Designing a minibinder for a DUF4926 domain-containing protein

How can a small helical protein cover a surface that is both oily and charged? This site on a DUF4926 domain-containing protein mixes leucines, isoleucines and a valine with lysines, arginine and glutamate. Shielding nonpolar groups from water is favorable, but burying a charge without a partner is costly, and here the two lie side by side.

The target sequence: MSALNNLINKRVIATIEGDDKTYDIIGTVINVDVNDYYFYEKGESIFITVTINPENELPEEIDVEELQNIPLENIRKA

The starting minibinder, 67 residues long: PSKALVERLKRKLEGVADVLGLPEKEVRKKFEEFIEKSEGFSDRELERAFLKQLNKTIIYLLAKKNN

All structures and binding outcomes here are computed, and none has been checked by experiment. Each mutant is made from, and compared with, the best design so far, called the parent sequence. Swaps are always in the binder.

1. What does N55P do in helix 3? The starting design cannot be placed reliably on the target, so N55 has no contacts to describe. The swap is predicted to improve binding and enters the parent sequence. The binder now has a defined position, with P55 against target I46 and I48. A compact nonpolar ring probably suits these strand isoleucines better than a polar amide, although proline may also act by bending the helix.

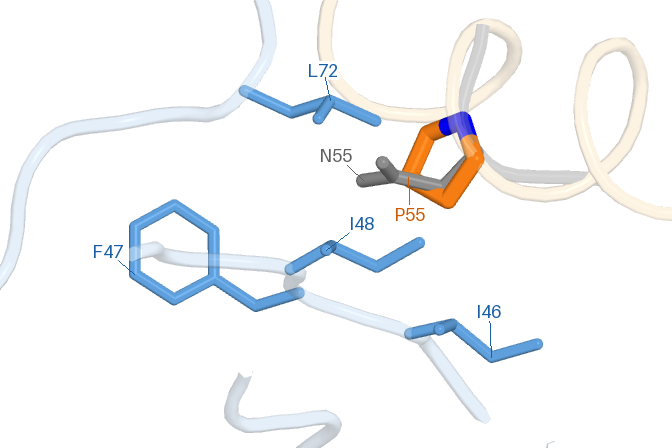
N55P beside target I46, F47, I48 and L72, with the old side chain in gray, the new one in orange and target residues in blue. The close-ups each come from a single predicted structure, whose polar contacts are dashed; the discussion ignores those that don't recur across predictions.

2. How does V19E/K52E/L54N fare? In helix 1, V19 nestles among target K10, V12, R76 and K77; in helix 3, K52 grazes target S45 and L54 rests on target E73. Predicted affinity decreases sharply, and the parent sequence stays. No reliable complex is modelled. Despite the nearby positive charges, V19 may occupy a largely nonpolar niche lined by their hydrocarbon stems, but any of the three swaps could be responsible.

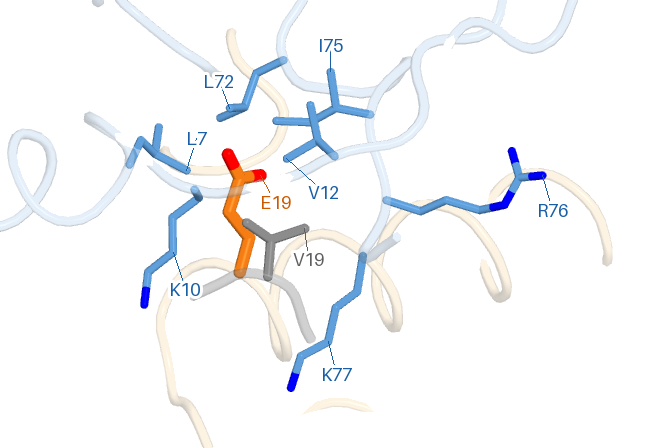
V19E laid onto the parent's pose, among target L7, K10, V12, R76 and K77.

3. What about K56V, at a helix 3 lysine that only brushes target E44? Predicted binding is about the same, and the swap is not kept. V56 makes equally faint contact with target I46, suggesting that neither side chain contributes much in this background.

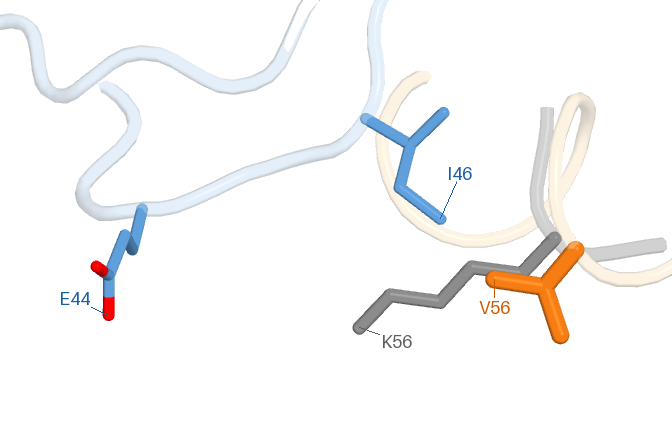
K56V with target E44 and I46.

4. What happens with V16E, where the helix 1 valine lies against target L72 and E73? The mutant is expected to be a much weaker binder and is set aside. It has no dependable placement on the target. Glutamate would probably be partly buried against the leucine while facing another negative charge.

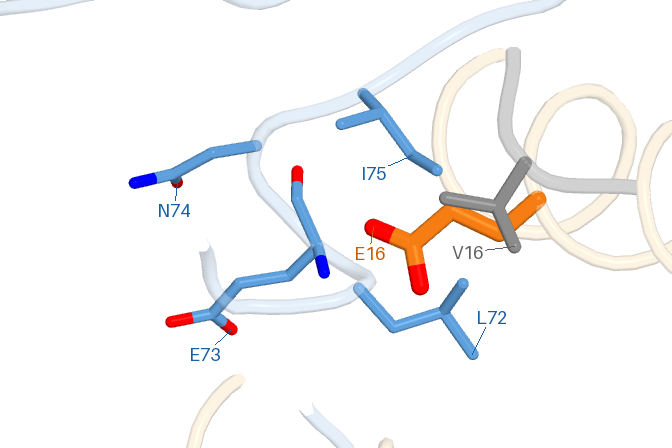
V16E with target L72, E73, N74 and I75.

5. Does K52Q matter, given that this helix 3 lysine only skims target S45? The mutant outperforms its parent in silico and becomes the parent sequence. Q52 touches target S45 just as lightly, so the contacts do not explain the gain. Removing a positive charge near target K42 is one possible reason.

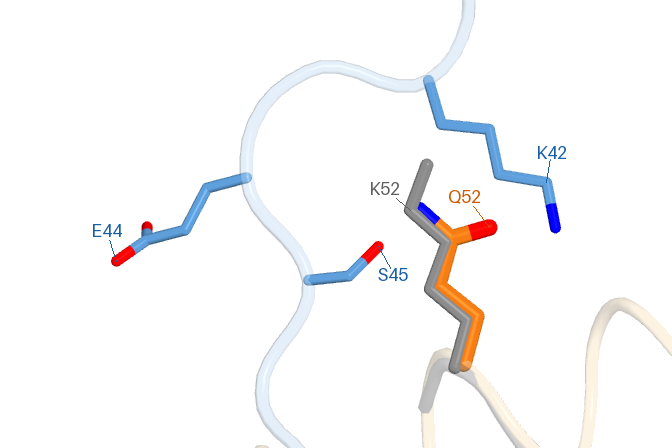
K52Q with target K42, E44 and S45.

6. How does K56V behave with Q52 in place? K56 now lightly touches target E44 and I46. The swap is predicted to impair binding, so lysine stays. V56 keeps no lasting contact with the target. Losing a weak attraction to target E44 may matter, but the same swap is neutral in mutant 3, so its effect seems to depend on the surrounding sequence.

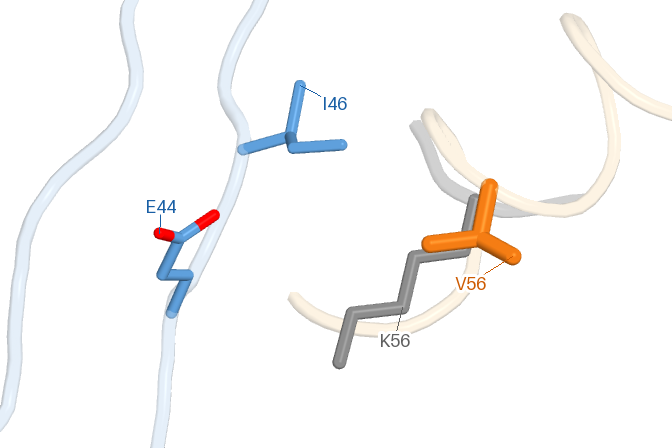
K56V in the Q52 background, with target E44 and I46.

7. What comes of D18L/R48Y/I59H? D18 in helix 1 forms a salt bridge with target K77; in helix 3, R48 has no consistent partner and I59 sits against target I46 and I48. The mutant is predicted to bind far worse and is dropped. Its position on the target is uncertain. Removing the salt bridge and putting a polar ring against isoleucines are both plausible causes, though no swap is tested separately.

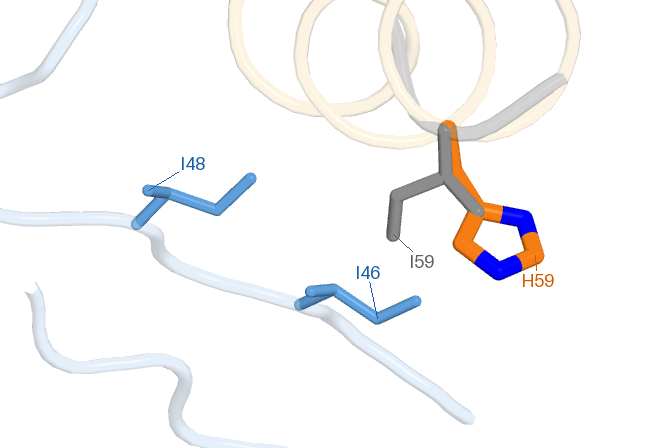
I59H laid onto the parent's pose, beside target I46 and I48.

8. What is the effect of G15Y, at a helix 1 glycine just within reach of target I75, R76 and K77? Predicted affinity decreases greatly, and glycine is retained. No credible bound arrangement emerges. The helix probably passes too close to this target strand to leave room for an aromatic ring.

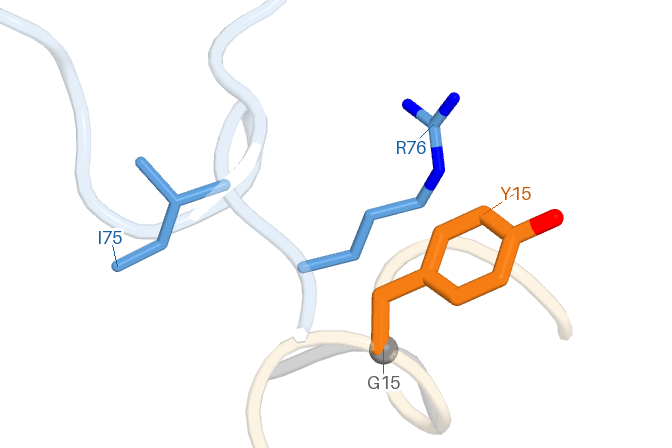
G15Y laid onto the parent's pose, beside target I75 and R76.

9. How does the design respond to L20A, where the helix 1 leucine meets target L7? Predicted affinity is essentially unchanged, and the parent sequence keeps leucine. A20 makes a backbone hydrogen bond to target N6, while binder V19, I59 and L62 gain contacts with target I75, L4 and N6, respectively. In exchange, binder K12 loses its hydrogen bond to target N74, D18 its salt bridge to target K77, and V19 its contact with target L7. The gains and losses appear to cancel.

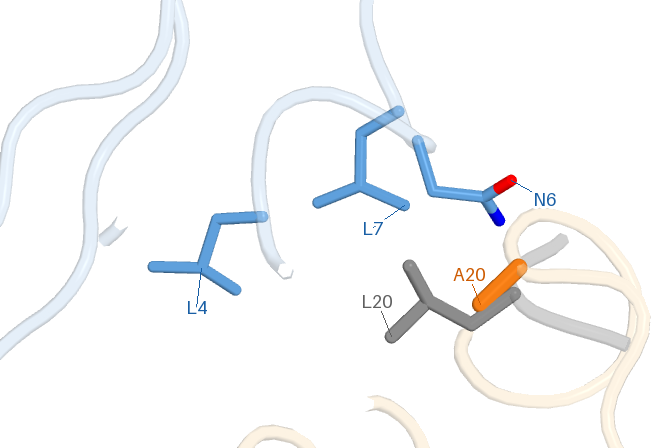
L20A with target L4, N6 and L7.

10. What does V16A do at the valine that contacts target L72 and E73? The mutant is expected to be a stronger binder, and alanine is carried forward. A16 keeps the contact with target L72 but not E73, and binder L20 now reaches target L4. A smaller side chain may let helix 1 settle closer to the surface.

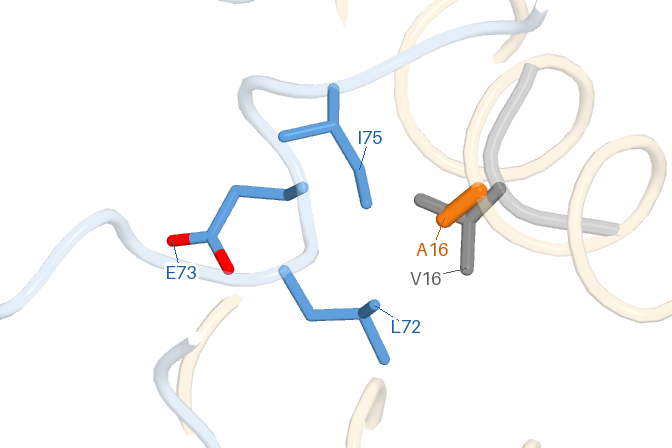
V16A with target L72, E73 and I75.

11. Does L54V change anything, where helix 3 leans on target E73? The mutant performs about like its parent in silico and is not adopted. V54 still meets target E73, and binder F50 replaces binder L51 against that residue. Either aliphatic side chain seems adequate here.

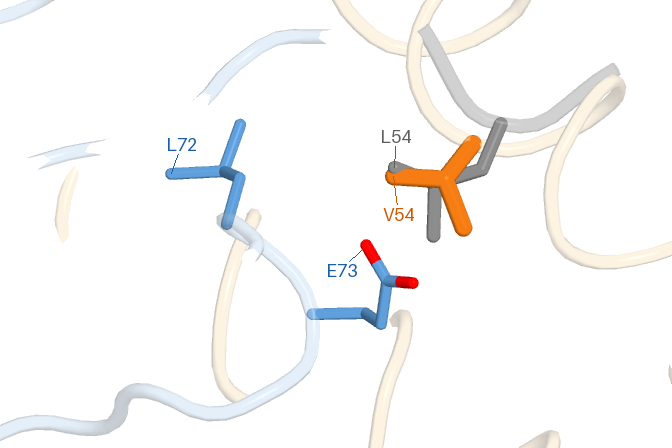
L54V with target L72 and E73.

12. What follows from K12R, at a helix 1 lysine that lies along target E73 and hydrogen-bonds to target N74? The swap is predicted to impair binding severely, so K12 remains. The binder no longer has a well-defined position. Since the charge is conserved, the likely cause is shape: arginine's longer reach and broad, flat tip may not fit where lysine's amine does.

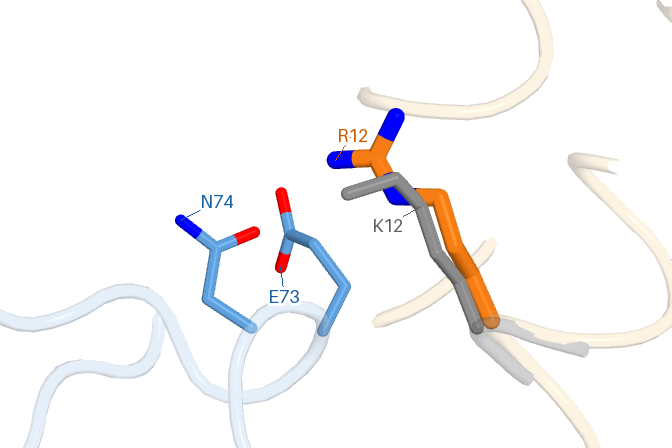
K12R with target E73 and N74.

13. And A16I, now that alanine is the residue against target L72? This mutant underperforms by a wide margin in silico, and alanine stays. No trustworthy complex is found. With alanine favored over valine, and both isoleucine and glutamate strongly disfavored, position 16 appears to be limited by space, even for a nonpolar side chain.

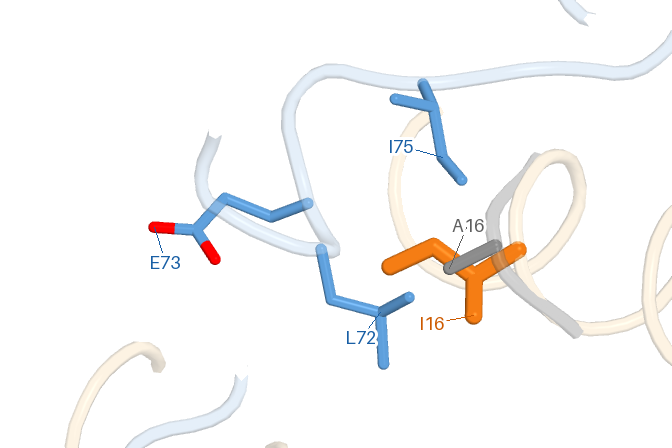
A16I with target L72, E73 and I75.

14. What comes of R8K/L54V/I59L? R8 in helix 1 has no regular target contact, L54 rests on target E73, and I59 on target I46 and I48. Predicted affinity increases, and all three swaps join the parent sequence. K8 remains free of the target, V54 stays on target E73, and L59 spans target L4 and I48. Binder A16 gains a backbone-to-backbone hydrogen bond with target I75, Q52 sits more firmly on target S45, and binder F50 again replaces L51 at target E73. L54V alone is neutral in mutant 11 and position 8 lacks contacts, so I59L is a plausible contributor, but its effect is not isolated.

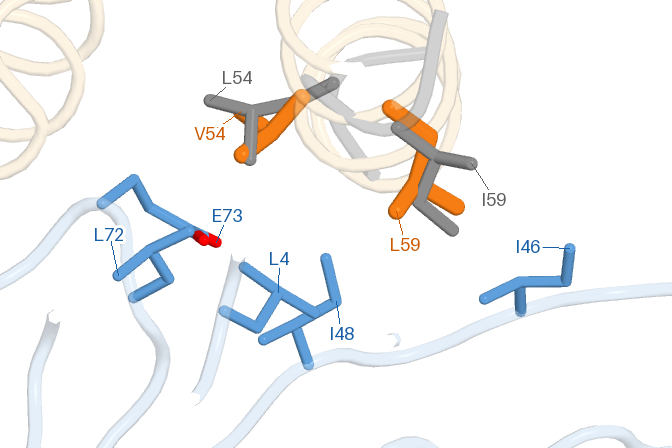
I59L and L54V with target L4, I46, I48, L72 and E73.

15. What does L5A do, at a helix 1 leucine with no sustained target contact? The mutant is predicted to bind worse and is not kept. A5 does not engage the target either, but binder Q52 loses its packing against target S45. The effect is presumably indirect, perhaps through the way the binder's helices support one another.

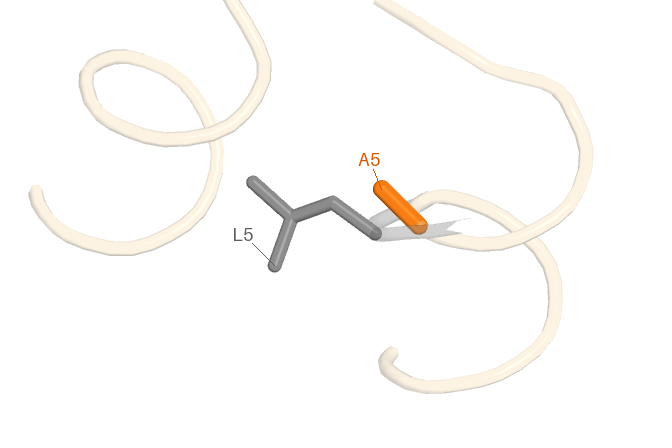
L5A, with no target residue close enough to be drawn.

16. How does K30A fare, at a helix 2 lysine that also lacks a target partner? It is expected to give a far weaker binder, so lysine is retained. A30 makes no lasting contact, yet the binder is modelled in a different pose. Local contacts do not explain this; K30 might matter to the binder's fold or charge distribution.

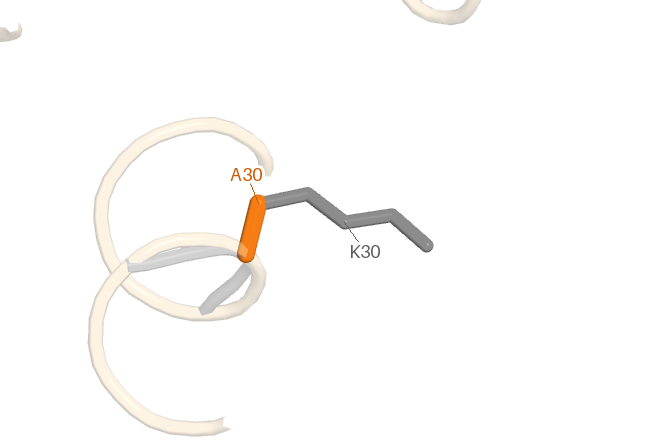
K30A with the old binder laid onto the new pose and no target residue close enough to be drawn.

17. What happens with G21D, at a loop glycine that does not consistently touch the target? Predicted binding holds about level, and the parent sequence is unchanged. D21 forms salt bridges with target K10 and K77, while binder L20 loses contact with target L4. Exposed salt bridges often yield little because water competes for the charges, and the lost packing may offset any gain.

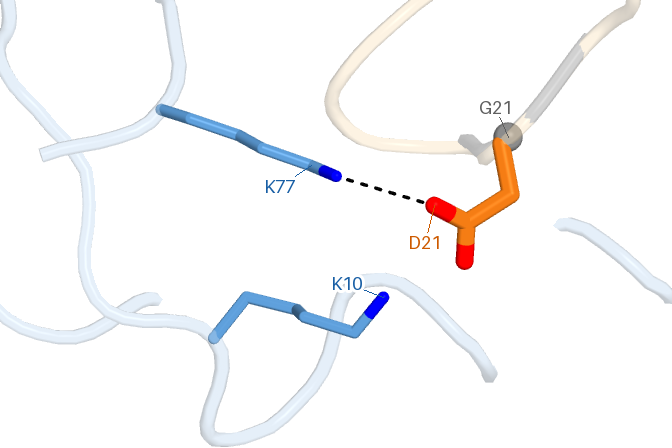
G21D with target K10 and K77.

The best design overall is mutant 14, which carries R8K/V16A/K52Q/L54V/N55P/I59L. It is predicted to bind far better than the start, with a confidently modelled interface.

Its sequence: PSKALVEKLKRKLEGAADVLGLPEKEVRKKFEEFIEKSEGFSDRELERAFLQQVPKTILYLLAKKNN

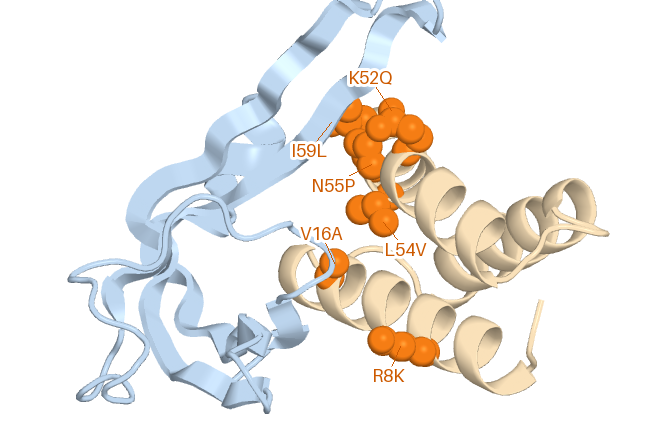
The final complex, with the target in pale blue, the binder in pale orange and side chains that differ from the start as orange spheres.

What, then, does this target want from a binder? The predictions favor a close, largely nonpolar fit along helices 1 and 3. Helix 1 does best with small residues at 15 and 16, where A16 meets target L72 and bonds to the backbone of target I75. Binder V19 fills the niche formed by target L7, K10, V12, R76 and K77, and L20 covers target L4 and L7, although alanine is tolerated there. Polar support comes from lysine at 12, hydrogen-bonded to target N74, and aspartate at 18, paired with target K77.

On helix 3, the favored design sets P55 against target I46 and I48, I58 against target L72, L59 against target L4 and I48, and L62 against target A3 and L4. Binder F50 and V54 lie on target E73, and neutral glutamine is preferred to lysine at 52, ending up beside target S45 and hydrogen-bonded to the backbone of target I46.

The predictions argue against bulk at binder positions 15 and 16, arginine at 12 and, less certainly, charged or polar residues in the nonpolar contacts. They show no net reward for added salt bridges at 21, and they favor keeping binder L5, K30 and K56, even though these touch the target little or not at all.